# Nanobody design review: an AbiEii/AbiGii family toxin

The target is a nucleotidyl transferase AbiEii/AbiGii toxin family protein from Xanthomonadaceae.

Target sequence: MFSRPHHQRIETLLQGLDASFLADCGCYFAGGTAIALQLGEFRRSDDIDFVCASVEGYRRLREAVFAKGFEALAKRALPLLRPIRADQYGVRCVLGDAQAPVKFEIVREARIALTPGKERIGGVLLLSREDLFAEKLLANTDRGLDRSTLHRDLIDLLVMQMHWGPIPDAAWRKAREAYGESVDKALGQVSELLRQPARLRECLEAMDCDAGTRAALEAQLLGSH

Starting nanobody, numbered sequentially: QWQLVESGGGLVQAGGSLRLSCTASGFSFLFSTMGWYRQTAGNEREWVAAIASNGRTEYADSVKGRFTISRDNAKNTVYLQMNSLKPEDTAVYYCAAGSGSDLSDASDYDYWGQGTPVTVSS

A model of the two together, with the target as the first chain:
């Protein structure tokens, strides 16, 4: 059981999804929320994100959504604030209620090959740890410099290393095959921004990062070993 | 691009100490493994020590107990503290950076410094 109220709401929504259908389509729970929930809820995360690994699985997903709307993805009725929409790149809606909306997205991942993990949250299958690293490397390259992200992709990568060890060789290879040297450039550029103590503090406060993780991040970014 | 600049080399008597520094101007320092290699004339580069992005260290048997590798992420700098120096430690010392998981495999290092000479006299 998760301790943060919004993470409890996310778990309840996940339990209402058709986990078998999602897995059969090659859709795996990923992104910042999948990471935060596995790493002791070190920060607040508000969205549900899946990645779809399969061309054929994504076609099935789109056809089902076209025919039945969100009911195609659910094993029971869930609160739906905005209707589900699908295009060639993804499926998007908003779940929950007006006071606690949860953005929901399934993205067709065409840049890298993906594998499922072994574990589940709320009954849905997680993306593999290796590919969670790869996805965060790509995300930091795409958007890490955008101040509105709070640089959370880089922060997540650092916390993932604290818990799971260095970024795996395969994650580096996948990300660099997709984006080349831009992966390394973006990591360096975002790191420079977060080595400013006031900026780091602002970002960690805004994402409601826990005290222990904040101290560890400050030591790693601003201290020495 | 990556730039690695070593400093701290010089002449020292056997039994003495030196501290080498290597400053990186690369974008991925926080996520990089940093290593030290050394080379004597006519020989291949020899791995000395490495420190992973998470702080894990490894050492060649010939230096274990005498050398200490460390990193300061705020300064993009890796250090090699060399104690109890021997004439056999005389070499040009190179800083290297990479992302591979094999800390001792030179092919896992993508970037190399120009080297700093160390001479240990008897």
């Amino acid at each position: 059981m998760f301790s943060r109220p919004h993470h409890q709401r996310i778990e309840t929504l996940l339990q209402g999804l058709d986990a078998s259908f999602l897995a059969d389509c090659g859709c795996y729970f990923a992104g910042g929320t999948a990471i935060a929930l596995q790493l002791g809820e070190f920060r607040r995360s508000d969205d549900i994100d899946f990645v779809c690994a399969s061309v054929e699985g994504y076609r099935r997903l789109r056809e089902a959504v076209f025919a039945k709307g969100f009911e195609a993805l659910a094993k029971r009725a869930l609160p739906l604030l905005r209707p589900i929409r699908a295009d060639q790149y993804g499926v998007r809606c908003v779940l929950g209620d007006a006071q606690a909306p949860v953005k929901f997205e399934i993205v067709r991942e065409a840049r890298i090959a993906l594998t499922p993990g072994k574990e589940r949250i709320g009954g849905v299958l997680l993306l593999s740890r290796e590919d969670l690293f790869a996805e965060k490397l790509l995300a930091n390259t795409d958007r890490g410099l955008d101040r509105s992200t709070l640089h959370r992709d880089l922060i997540d990568l650092l916390v993932m290393q604290m818990h799971w060890g260095p970024i795996p060789d395969a994650a580096w290879r996948k990300a660099r095959e997709a984006y080349g040297e831009s992966v390394d450039k973006a990591l360096g550029q975002v790191s420079e921004l977060l080595r400013q103590p006031a900026r780091l503090r602002e970002c960690l406060e805004a994402m409601d990062c826990d005290a222990g993780t904040r101290a560890a991040l400050e030591a790693q970014l601003l201290g020495s070993h | 691009q990556w730039q690695l600049v070593e400093s701290g080399g010089g002449l020292v008597q056997a039994g003495g100490s030196l501290r080498l520094s290597c400053t990186a101007s690369g974008f991925s320092f926080l996520f990089s493994t940093m290593g030290w290699y050394r080379q004597t004339a006519g020989n291949e580069r020899e791995w000395v020590a490495a420190i992973a992005s998470n702080g894990r260290t490894e050492y060649a048997d010939s230096v274990k107990g005498r050398f200490t590798i460390s990193r300061d992420n705020a300064k993009n700098t890796v250090y090699l503290q060399m104690n109890s120096l021997k004439p056999e430690d005389t070499a040009v010392y190179y800083c290297a950076a990479g992302s591979g998981s094999d800390l001792s495999d030179a092919s896992d290092y993508d970037y190399w410094g120009q080297g700093t000479p160390v001479t240990v006299s008897s």

All structures and binding effects here are computed, and none has been tested experimentally.

## Design 1: Glu99 and Tyr101

The predicted verdict on glutamate in place of Ser99 and tyrosine in place of Ser101 is much worse than the template, meaning the best design so far, here the starting nanobody. In the template's CDR3, Ser99 rests against target Trp172 and hydrogen-bonds to Arg176, while Ser101 hydrogen-bonds to target Asp169. The variant has no reliable placement, perhaps because the larger side chains do not fit.

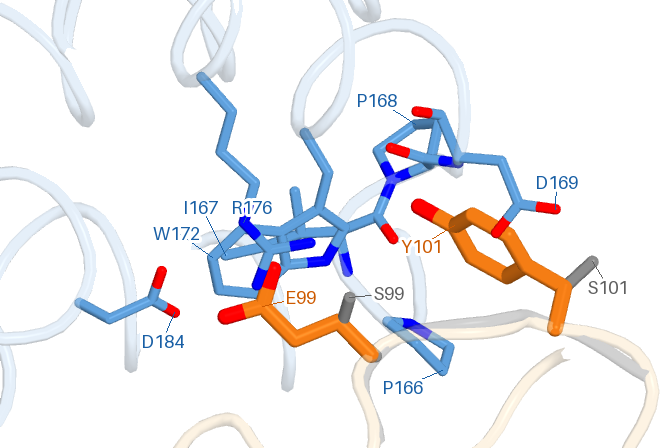
Glu99 and Tyr101 overlaid on the template's pose near target Asp169, Trp172 and Arg176, with old side chains gray, new ones orange and target residues blue. In every panel, a dashed line is a polar contact in that particular model; the discussion ignores those that don't recur across predictions.

## Design 2: Asp28 and Asp54

Calculations indicate that aspartate in place of both Ser28 and Asn54 strongly disfavors complex formation. Ser28, in CDR1, lies against target Leu187, and Asn54, in CDR2, against target Pro166. No dependable complex emerges, possibly reflecting the cost of stripping water from charges beside nonpolar residues.

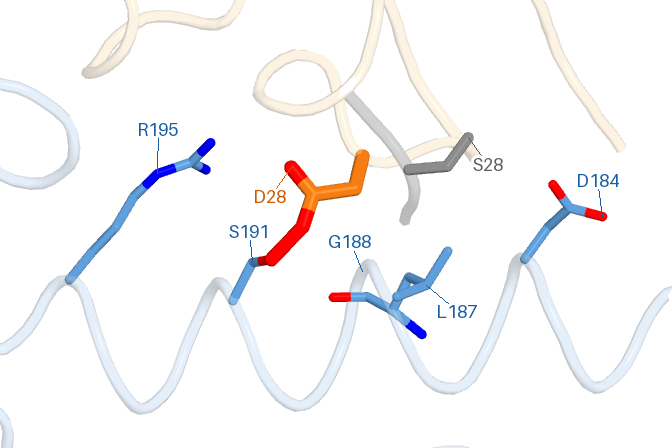
Aspartate in place of Ser28, with target Asp184, Leu187 and Gly188.

## Design 3: Lys27, Thr30 and Trp99

With lysine in place of Phe27, threonine in place of Leu30 and tryptophan in place of Ser99, predicted affinity falls sharply. The template's Phe27 contacts target Lys185 and Gly188, sharing a backbone hydrogen bond with the latter, while Leu30 only grazes the target. The new binding mode is uncertain; lost aromatic packing or crowding near target Trp172 could contribute.

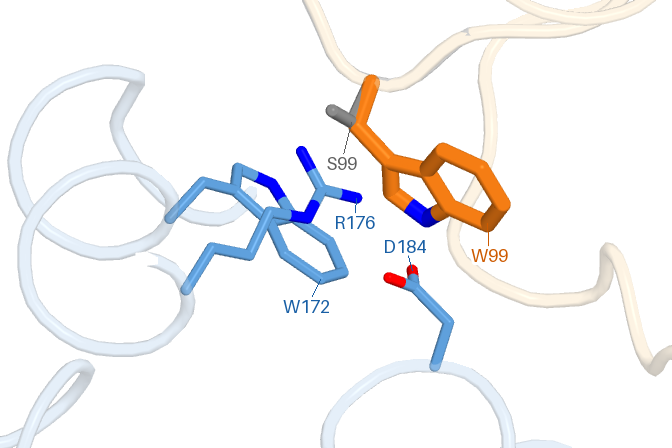
Tryptophan in place of Ser99, overlaid on the template's pose beside target Trp172, Arg176 and Asp184.

## Design 4: Trp30 and Leu54

Modeling suggests that tryptophan in place of Leu30 and leucine in place of Asn54 greatly loosen binding. Leu30 skims target Gln161, Ser191, Gln220 and Leu221, and Asn54 meets target Pro166. The variant cannot be placed reliably. Tryptophan may be too bulky, but the changes cannot be separated.

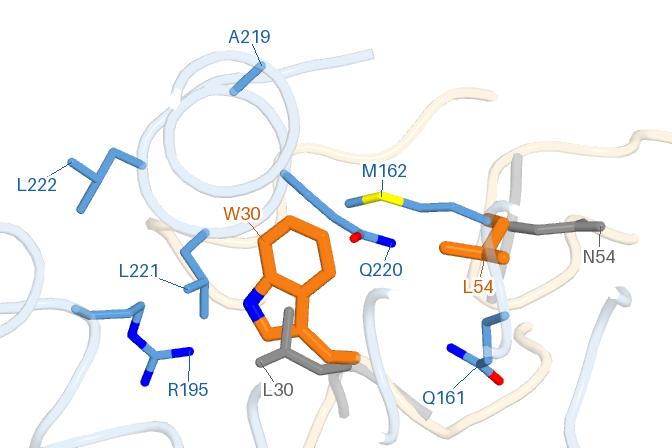
Trp30 and Leu54 overlaid on the template's pose, with target Gln161, Gln220 and Leu221.

## Design 5: Trp31 and Asn101

In short, tryptophan in place of Phe31 with asparagine in place of Ser101 is predicted to be far worse. Phe31 nestles among target Leu154, Leu157, Leu158, Gln161, Ile167, Trp172 and Leu187. No convincing complex remains. The larger ring may overfill this mostly hydrophobic pocket, and asparagine may disturb bonding to target Asp169.

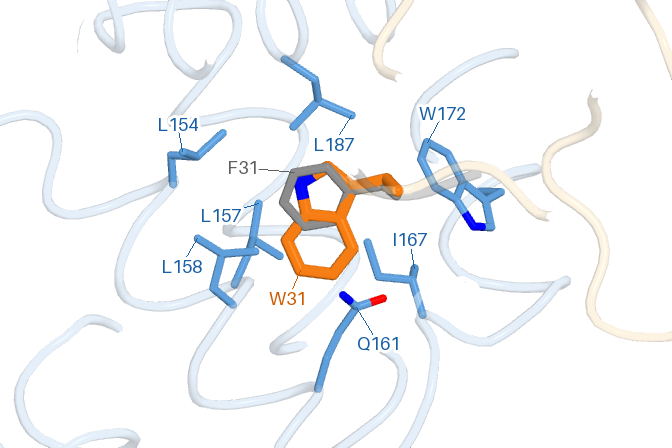
Tryptophan in place of Phe31, overlaid on the template's pose among target Leu154, Leu158, Ile167 and Trp172.

## Design 6: Thr99 and Thr101

Calculations indicate that threonine in place of both Ser99 and Ser101 favors complex formation. Thr99 preserves the contacts with target Trp172 and Arg176. Thr101 keeps the hydrogen bonds to target Asp169 and adds packing against it, while framework Asn73 gains a hydrogen bond to target Gln220. Threonine retains serine's hydroxyl and adds a methyl group, plausibly giving a closer fit. This becomes the template.

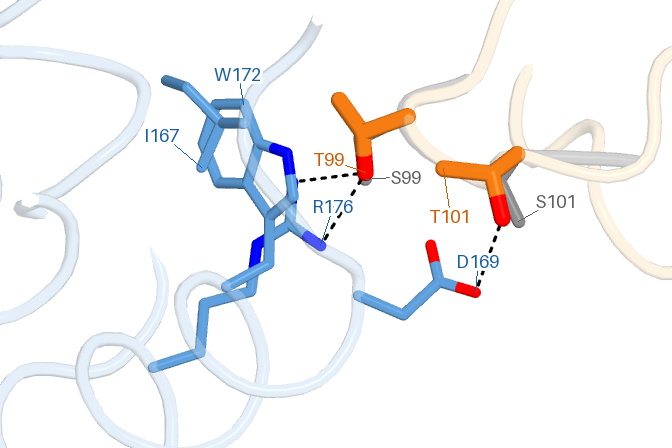
Threonine in place of Ser99 and Ser101, with target Asp169, Trp172 and Arg176.

## Design 7: Phe30, Ser54 and Asn101

With phenylalanine in place of Leu30, serine in place of Asn54 and asparagine in place of Thr101, predicted affinity decreases. In the current template, Leu30 leans on target Leu158 and hydrogen-bonds through its backbone to target Gln161. Phe30 keeps that bond but trades Leu158 for target Ser191, Arg195, Gln220 and Leu221.

Ser54 gives up target Pro166, and Asn101 still hydrogen-bonds to target Asp169 but loses the packing and backbone bond. Binder Asn73 also loses its bond to Gln220. The ring's new contacts apparently do not compensate.

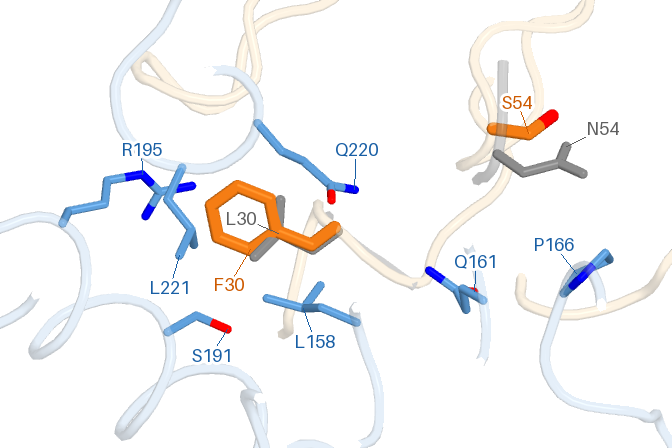
Phe30 and Ser54, with target Leu158, Gln161, Pro166 and Gln220.

## Design 8: Glu53 and Glu100

The modeled complex suggests that glutamate in place of both Ser53 and Gly100 loosens binding severely. Ser53 hydrogen-bonds to target Gln161, whereas Glu53 merely brushes the surface. Glu100 puts negative charge near target Asp169, which glycine hardly touches, so repulsion is likely. The nanobody shifts, losing the contacts of Leu30 and Asn54.

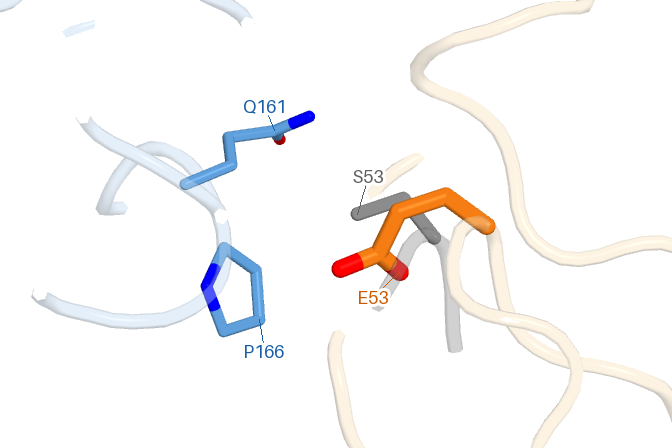
Glutamate in place of Ser53, with target Gln161 and Pro166.

## Design 9: Leu31 and Gln53

Put briefly, leucine in place of Phe31 with glutamine in place of Ser53 is expected to be far worse. The binding geometry is unresolved. Leucine may underfill the hydrophobic pocket, and glutamine may be too long to reproduce serine's bond to target Gln161.

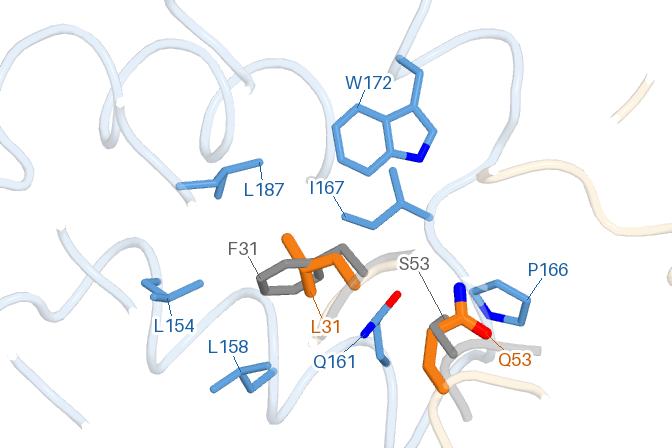
Leu31 and Gln53, with target Leu158, Gln161, Pro166 and Trp172.

## Design 10: Arg28 and Pro30

By calculation, arginine in place of Ser28 and proline in place of Leu30 heavily disfavor complex formation. No trustworthy arrangement emerges. Proline restricts the backbone and could disrupt the contacts Leu30 makes with target Leu158 and Gln161, while arginine would bring bulk and charge beside target Leu187.

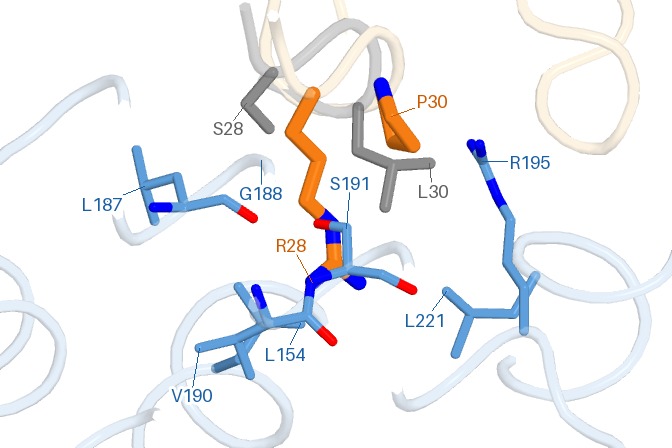
Arg28 and Pro30 overlaid on the template's pose, with target Leu187, Ser191 and Arg195.

## Design 11: Ile28 and Arg102

With isoleucine in place of Ser28 and arginine in place of Asp102, predicted affinity increases. Ile28 keeps serine's contact with target Leu187, a suitable nonpolar partner, and also reaches target Asp184. CDR3 position 102 has no persistent contact before or after. Added packing or altered charge may explain the gain, which comes despite binder Asp108 now lying near the like-charged target Asp169. Both changes enter the template.

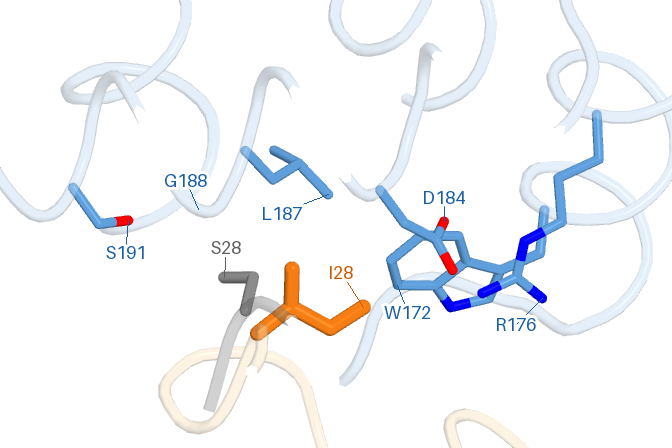
Isoleucine in place of Ser28, with target Asp184 and Leu187.

## Design 12: Asn33, Arg104 and Ser108

The model suggests that asparagine in place of Thr33, arginine in place of Ser104 and serine in place of Asp108 tighten binding. Asn33 just reaches target Pro166, where threonine has no stable contact, and position 104 stays unengaged. Ser108 makes no lasting contact either, but removes the negative charge near target Asp169. That relief is a plausible cause, though not isolated. All three changes carry forward.

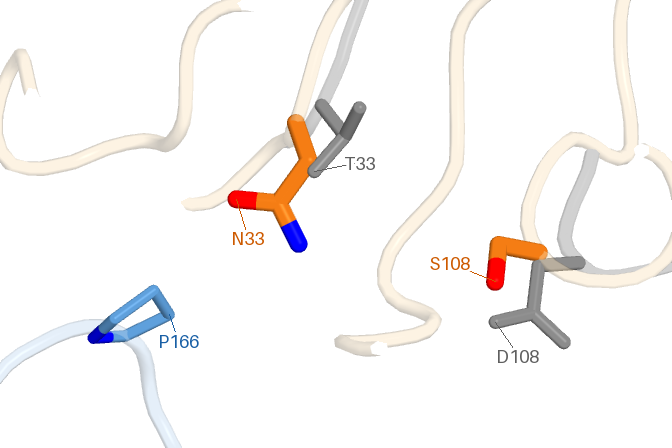
Asn33 and Ser108, with target Pro166.

## Design 13: Arg28 and Asn30

The prediction for arginine in place of Ile28 and asparagine in place of Leu30 comes down to two words: much worse. The template's side chains lie against target Asp184, Leu187 and Leu158. The variant finds no credible placement, perhaps because polar groups suit those leucines poorly.

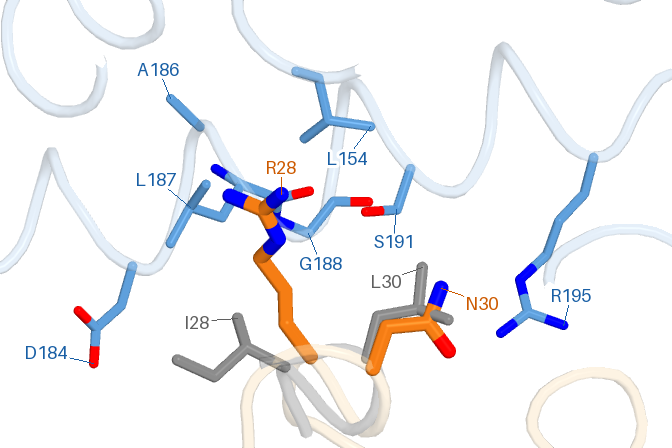
Arg28 and Asn30 overlaid on the template's pose, with target Asp184, Leu187 and Arg195.

## Design 14: Leu31, Phe52 and Leu99

Calculations indicate that leucine in place of Phe31, phenylalanine in place of Ala52 and leucine in place of Thr99 strongly disfavor complex formation. With the complex poorly defined, the reasons are tentative. Leu31 removes the ring from the pocket, Leu99 lacks a hydroxyl for target Arg176, and Phe52 adds bulk where alanine only grazes target Pro166. The template stands.

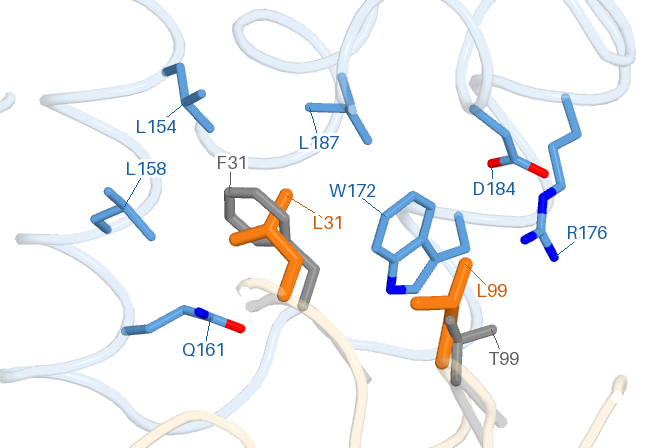
Leu31 and Leu99, with target Leu158, Trp172, Arg176 and Leu187.

## The final design and what this target wants

Design 12 is the best overall, with much better predicted binding than the start and a confidently modeled interface. It carries Ile28, Asn33, Thr99, Thr101, Arg102, Arg104 and Ser108.

Final sequence: QWQLVESGGGLVQAGGSLRLSCTASGFIFLFSNMGWYRQTAGNEREWVAAIASNGRTEYADSVKGRFTISRDNAKNTVYLQMNSLKPEDTAVYYCAAGTGTRLRDASSYDYWGQGTPVTVSS

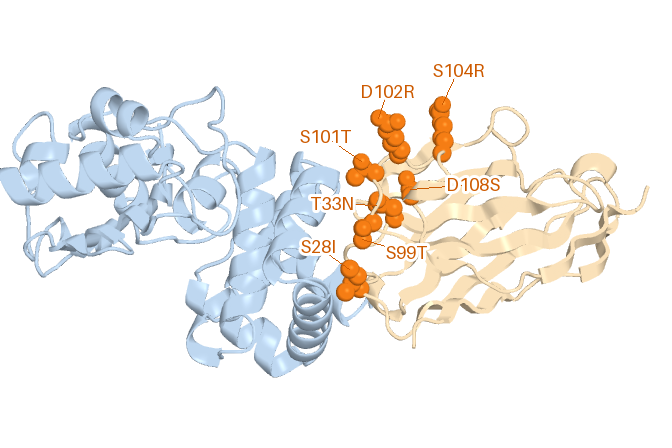
The final complex, with the target pale blue, the binder pale orange and side chains that differ from the start as orange spheres.

The predictions favor a hydrophobic CDR1 against the target's helices: phenylalanine at 31 in the leucine-rich pocket, leucine at 30 against target Leu158, and isoleucine at 28 against target Asp184 and Leu187. Around these they favor small hydroxyl side chains: Ser53 for target Gln161, Thr99 for target Trp172 and Arg176, and Thr101 for target Asp169. Framework Asn73, Ala74 and Asn76, never varied, engage target Arg195, Gln220 and Leu222.

The predictions discourage acidic residues near target Asp169, charge at binder position 28, replacement of Leu30 or Phe31, and long or bulky side chains at 53, 99 and 101. Every design combines changes, so each preference at a single position remains an inference.